User: The target is an ImmA/IrrE family metallo-endopeptidase from Lactobacillus.

Target sequence: MNYINQRNYNDLINWLMNYCLDNGIGAVLTNELPNDIGGKSYLIPANLVIVNNKWKNKMEVPFIFAHEIGHIFTGVPCSYHASITNNIKEETEANKFAIKLLRKYCTCNDIYFDNYYNFAQIFCIPKKYFYLVPDSQEDWILS

Starting minibinder: QSETMRRQLEFAADRKNFMLMELITNKKDIAKKMPEILKRFSELNEDQKEVFKMLLEFYAEDHEEAKKLLKIVQ

The two are predicted to dock like this:
């Protein structure tokens, strides 16, 4: 499996780091955080992504990284007192972005899946986000 | 800017600094958390205090409680 192998894991992490570099996003994987914090994004003063390398499920770290990148592209500059309702919408948009970004990695690296569930298992996408599957099965055959 | 990005990354990747920023950037709580924020600020070294104040200036542009905090730590 591609994501059991440390080389394939490092390749995906490096691809995400290069994506950040290419888009003016500062990114770091930190070993400093407790295992119950996935990461954080900042839109001001600079676009930054902090990802917890010590997250409790290491195989989820690439998705968390993609999710935090998603906040950069789909979020609004820090709403210091944003409502709880807005947080749910922002998380959904970030997760949609993360899924699209990981699909882009696959197409850029000639990795193909016949359906979303195989894709989601390989990339360790949490089952609670499977509802974000594209409506069209044709998208998965061609990706 | 690249230098601002670097200083923010170095600051925010440290556990104590990350958790301090969570008290400021999380919803609803600067005024309630003011004693804890000030205690954690006092434990910062001078370089960290400078970065914290720089970051706080950006958050204070449209947040009254962040403005009050900025006035206190200046």
């Amino acid at each position: 499996m591609n994501y059991i192998n440390q080389r394939n894991y490092n390749d995906l992490i490096n691809w995400l780091m290069n994506y950040c570099l290419d888009n003016g996003i500062g990114a770091v994987l930190t070993n400093e955080l407790p295992n119950d914090i996935g990461g954080k994004s900042y839109l001001i003063p600079a676009n930054l992504v902090i990802v917890n390398n010590k997250w409790k499920n290491k195989m989820e770290v690439p998705f968390i990284f993609a999710h935090e990148i998603g906040h950069i592209f789909t979020g609004v500059p820090c709403s210091y007192h944003a409502s709880i309702t807005n947080n749910i919408k922002e998380e959904t948009e970030a997760n949609k972005f993360a899924i699209k970004l990981l699909r882009k990695y696959c197409t850029c690296n000639d990795i193909y899946f016949d359906n979303y569930y195989n894709f989601a298992q390989i990339f360790c996408i949490p089952k609670k986000y499977f509802y974000l599957v594209p409506d069209s099965q044709e998208d998965w055959i061609l990706s | 800017q690249s230098e601002t990005m670097r200083r923010q990354l170095e600051f925010a990747a440290d556990r104590k600094n990350f958790m301090l920023m969570e008290l400021i950037t999380n919803k609803k709580d600067i005024a309630k958390k003011m004693p804890e924020i000030l205690k954690r600020f006092s434990e910062l070294n001078e370089d960290q205090k400078e970065v914290f104040k720089m970051l706080l200036e950006f958050y204070a542009e449209d947040h009254e409680e962040a403005k009050k905090l900025l006035k206190i730590v200046q």

All structures and effects discussed here are computed predictions, not measurements.

True or false: with L9V, the binder is predicted to bind the target less well.

Model: True, predicted binding is weaker. In the binder's helix 1, L9 lies against the target's strand residues G26, A27, V28 and L48. With valine, the binder has no reliable placement. Valine branches close to the backbone, which may suit this helical site poorly. The starting design remains the parent sequence.

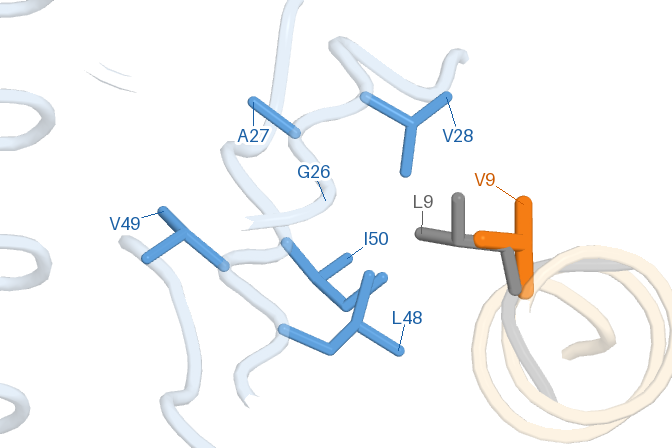
L9V near target G26, V28 and L48, with the old side chain gray, the new one orange and target residues blue. Each close-up shows one of several predicted models, with close polar atoms joined by dashes; the text follows the consensus of the predictions, so the two can differ.

User: Is predicted binding preserved in the A13M variant?

Model: No, it's reduced. A13, in helix 1, makes a backbone hydrogen bond to target T30, whereas the methionine variant cannot be placed with confidence. A long side chain may not fit so near the target's strand, and A13 stays.

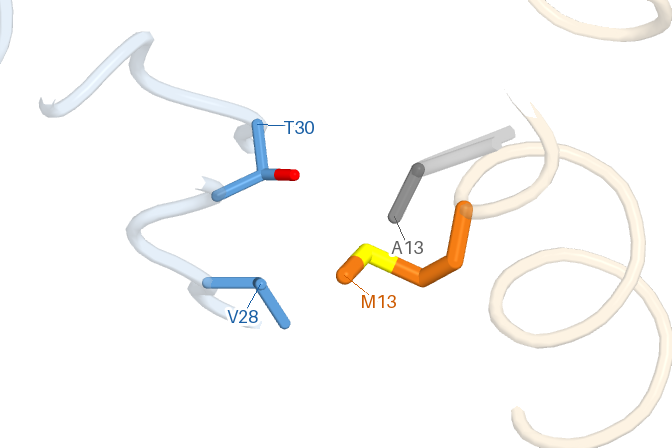
A13M beside target V28 and T30.

User: With A13R, is the binder expected to become less sticky toward the target?

Model: Yes, less sticky in the prediction, so alanine stays again. The pose that includes the bond to target T30 becomes uncertain. Since neutral methionine and charged arginine both lose, length is the likelier problem.

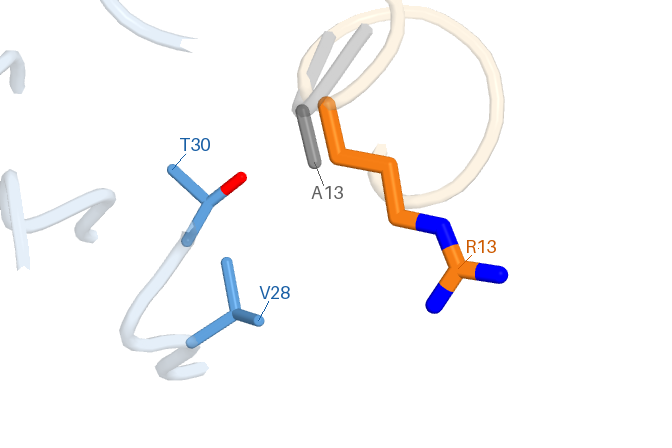
A13R beside target V28 and T30.

User: True or false: Q8V/D14R weakens predicted binding.

Model: True, it weakens. Q8 in helix 1 rests on target P45 and L48, while the binder's loop residue D14 only grazes target E32. Arginine might seem a good partner for that glutamate, but no dependable complex emerges. Neither mutation can be blamed alone, and both are dropped.

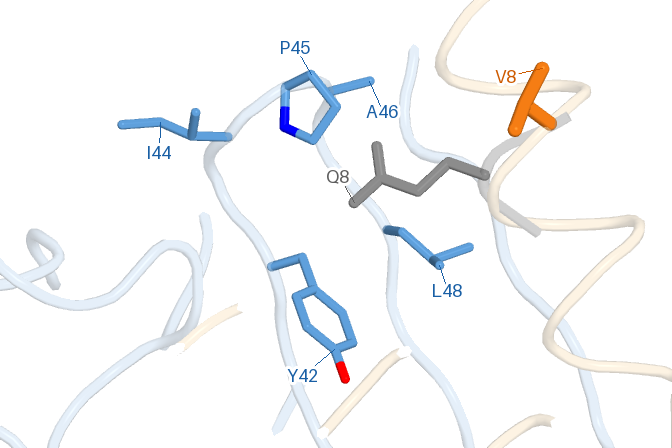
Q8V near target P45, A46 and L48.

User: Does F58A preserve modelled binding?

Model: It preserves and improves it. F58 in helix 4 contacts the target's loop residues I44 and P45, and alanine keeps only I44. Meanwhile, binder Q8 gains a hydrogen bond to the backbone of target A46, and binder L55 shifts from target P45 to Y42. Removing the ring may let the binder settle better. F58A joins the parent sequence.

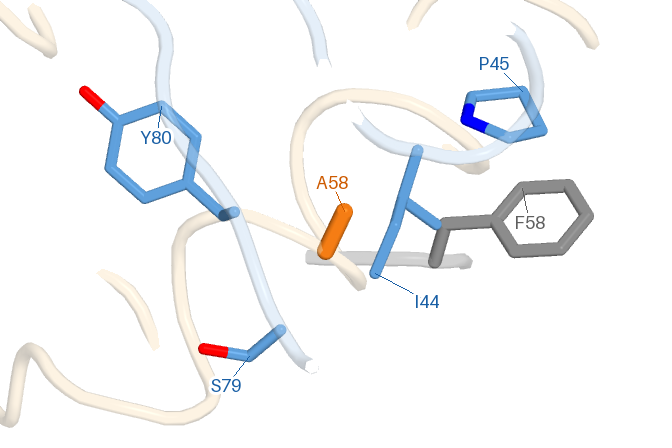
F58A beside target I44 and P45.

User: Does A12S/E61K make the binder less sticky in the prediction?

Model: Yes, predicted stickiness falls sharply. A12 in helix 1 nestles against target Y42 and I50, while E61 in helix 4 has no lasting target contact. The variant's position is unresolved. A hydroxyl may be unwelcome in that hydrophobic spot, though the charge reversal could also matter. Neither is kept.

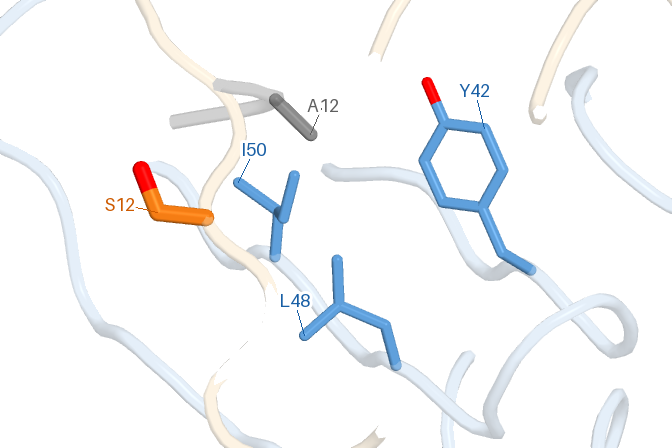
A12S laid onto the parent's pose, near target Y42, L48 and I50.

User: True or false: with L55F, the binder is expected to bind less well than the parent sequence.

Model: False; it is predicted to bind far better. L55 in helix 4 touches only target Y42, whereas phenylalanine reaches Y42, P45 and L48, plausibly filling that hydrophobic patch more completely. Binder M21, A58 and D62 also pick up target Y42, P45 and Y80, respectively, although binder M5 and Q8 give up some contact. L55F is carried forward.

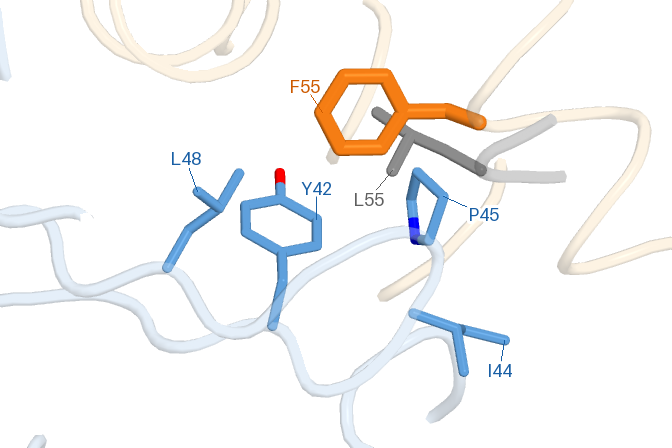
L55F among target Y42, P45 and L48.

User: Is computed binding preserved with A13T/T25Q?

Model: Yes, essentially preserved. T13 sits against target T30 and I50 but lacks alanine's backbone hydrogen bond. In helix 2, Q25 retains the hydrogen bond that T25 makes to target K40 and adds contact with Y42. Position 13 seems to accept a compact side chain, at least in this pairing. Without a clear gain, the parent sequence stands.

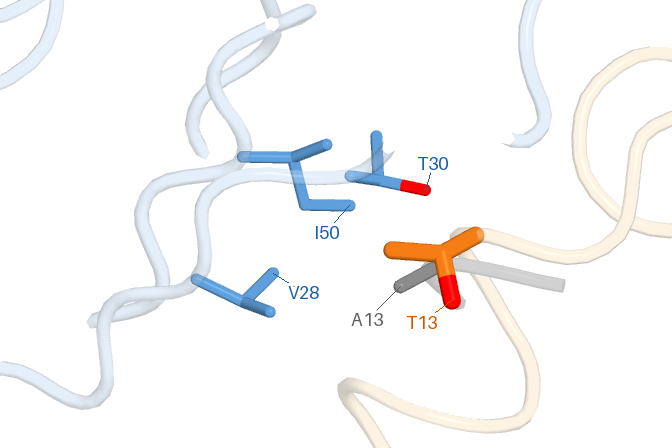
A13T near target V28, T30 and I50.

User: With L9A, does the modelled binder become less sticky?

Model: No, it is predicted to be about equally sticky. Alanine trades leucine's packing for glancing contact with target V28, L48 and I50. New contacts may compensate: binder A12, A13 and M19 meet target Y42, V28 and P34, respectively. The earlier loss with valine could therefore reflect its shape, or a parent lacking F58A and L55F, more than its size. L9 stays.

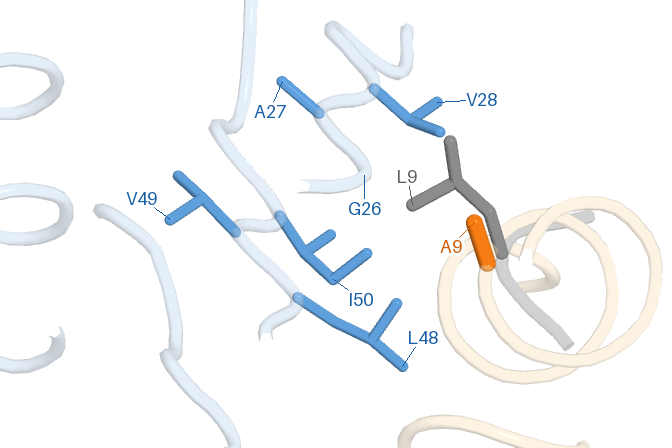
L9A near target V28, L48 and I50.

User: True or false: M21Y lowers predicted binding.

Model: True, and by a lot. Both methionine and tyrosine at this helix 2 position contact target Y42. With tyrosine, however, binder F55 loses target L48 and binder T25 loses its hydrogen bond to K40, though binder Q8 regains P45. The rigid ring may crowd the packing around Y42. The mutation is discarded.

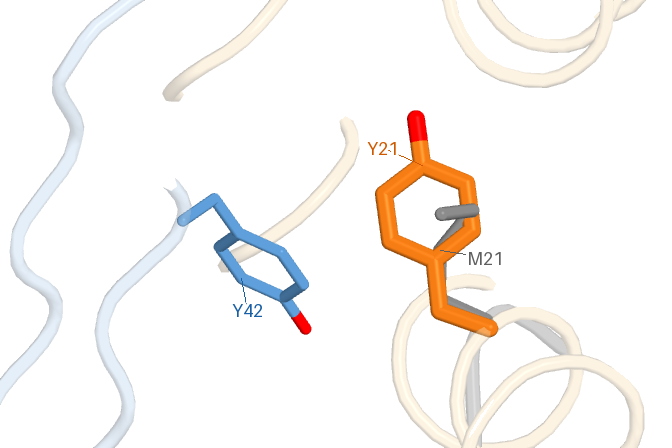
M21Y beside target Y42.

User: Does predicted binding hold up in the F55D variant?

Model: No, it's greatly reduced. The ring spanning target Y42, P45 and L48 is gone, and no convincing bound arrangement remains. Aspartate is short and charged, so it probably covers little of this patch and is costly to bury. F55 is retained.

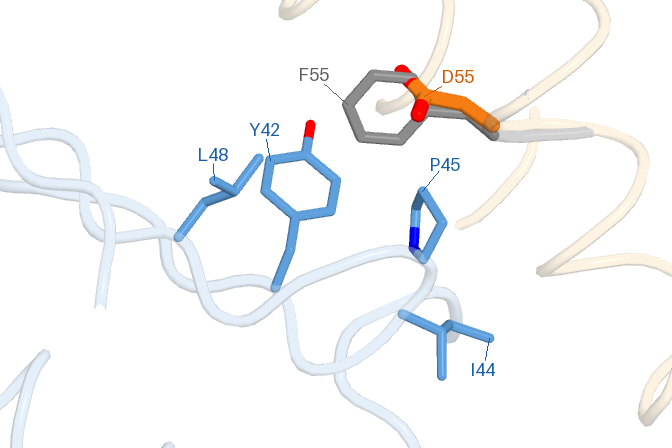
F55D laid onto the parent's pose, near target Y42, P45 and L48.

User: Is the binder expected to be less sticky with F18Y?

Model: No, about as sticky in the prediction. Either ring, projecting from helix 2, contacts target L33, P34, I37 and K40, so the added hydroxyl appears tolerable. Binder R15, M21 and T25 lose their links to target P34, Y42 and K40, respectively, at no evident cost. The parent sequence keeps F18.

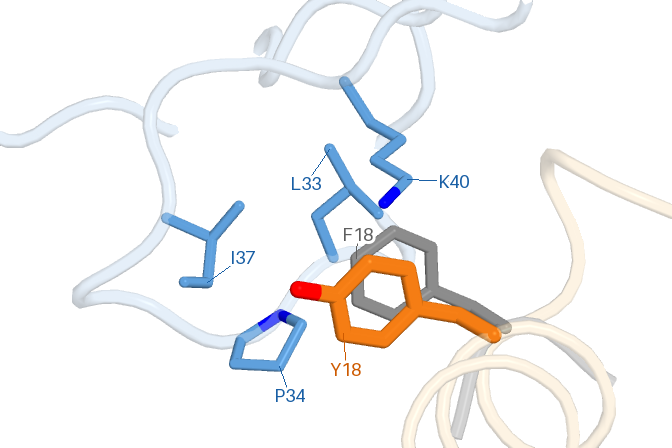
F18Y among target L33, P34, I37 and K40.

User: True or false: Q1M/M21L falls short of the parent sequence in predicted binding.

Model: False; it is predicted to bind better. At the binder's N-terminus, Q1 contacts the target's L21, whereas M1 merely brushes target G26. The binder's new L21 keeps methionine's contact with target Y42. Binder A12 gains Y42 too, and binder M5 moves from target G26 to A46, while binder T25 and D62 lose their partners. Leucine may fit beside Y42 without tyrosine's bulk, but this round cannot separate the two mutations. Both enter the parent sequence.

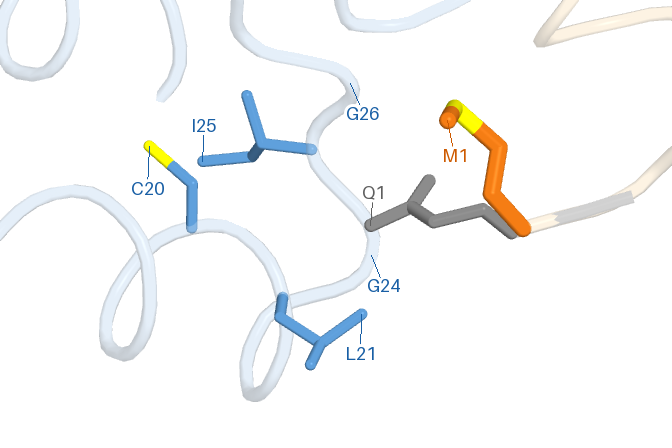
Q1M near target L21 and G26.

User: Is modelled binding preserved with K27N/D62M?

Model: Yes, it's essentially unchanged. K27 in helix 3 leans on target H81, while asparagine finds no consistent partner. In helix 4, D62 hardly reaches target C78, but methionine lies against both P77 and C78. The loss and gain may cancel, and neither mutation is adopted.

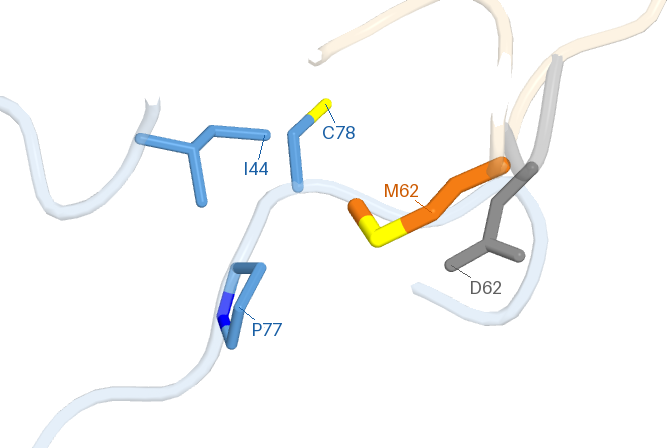
D62M near target P77 and C78.

User: With R15I/F18L, does the binder lose predicted stickiness?

Model: Yes, it is expected to be far less sticky. In helix 2, R15 contacts target E32, while isoleucine meets P34 instead. L18 touches target Y42, leaving the L33, P34, I37 and K40 surface that phenylalanine covers. Losing that coverage, or the positive charge near E32, could explain the drop. R15 and F18 stay.

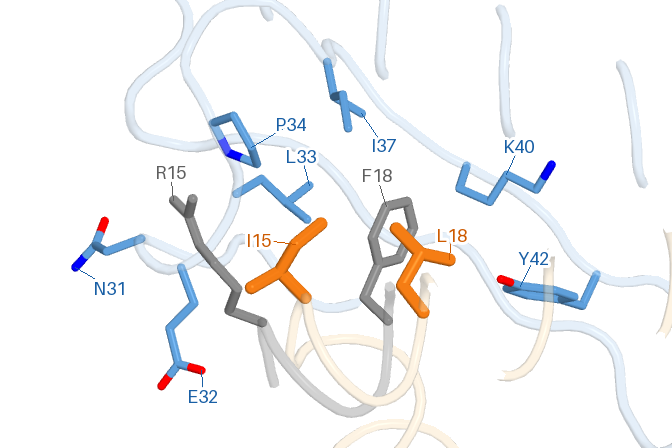
R15I/F18L near target E32, P34, I37 and Y42.

User: True or false: with A12W, computed binding is weaker.

Model: True, it is predicted to be much weaker. A12 tucks against target Y42, and with tryptophan the binder has no trustworthy pose. Helix 1 probably runs too close to the target to admit so large a ring. Alanine remains.

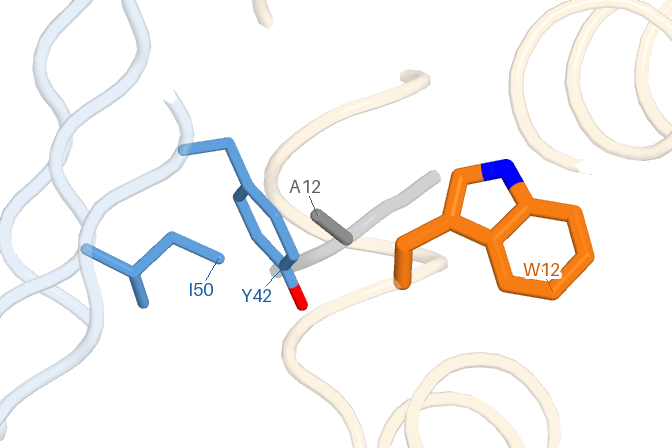
A12W beside target Y42 and I50.

User: Is predicted binding preserved in the L9K/F55V variant?

Model: No, it's reduced. K9 still contacts target V28 and L48 but loses G26 and A27. V55 keeps target P45 and loses Y42 and L48. Binder T4 and M5 gain some contact, while A13 loses its packing against target T30. Thinner hydrophobic coverage is a plausible cause, though each mutation's share is unknown. The parent sequence is unchanged.

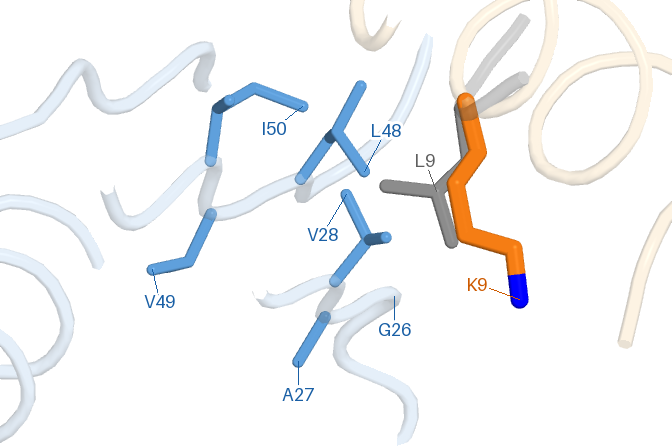
L9K near target G26, A27, V28 and L48.

User: Which design comes out best overall?

Model: The Q1M/M21L/L55F/F58A variant, which has a confidently modelled interface and is predicted to bind far better than the start.

Its sequence: MSETMRRQLEFAADRKNFMLLELITNKKDIAKKMPEILKRFSELNEDQKEVFKMFLEAYAEDHEEAKKLLKIVQ

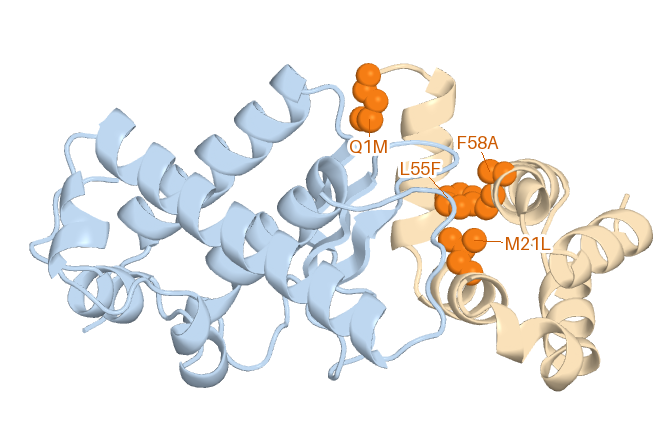
The final complex, with the target pale blue, the binder pale orange and the side chains that differ from the start as orange spheres.

User: What does this target want from a binder?

Model: The predictions favor hydrophobic coverage of the target's strands and neighboring loops. The clearest preference is phenylalanine at binder position 55, spanning target Y42, P45 and L48. At 18, either phenylalanine or tyrosine covers target L33, P34, I37 and K40. An aliphatic side chain at 21 suits target Y42. Alongside these, the best design keeps R15 against target E32 and a salt bridge from E22 to target K40, though neither is tested alone.

Small residues are favored where the binder seems to sit close: alanine at 12 and 58, and alanine or perhaps threonine at 13. Leucine at 9 covers the strand around target V28, although alanine serves about as well once F55 and A58 are present.

The predictions argue against aspartate at 55, valine at 9, long side chains at 13, and large rings at 12, 21 or 58. Paired mutations also counsel caution about making position 12 polar, or replacing the rings at 18 and 55 with smaller aliphatic side chains.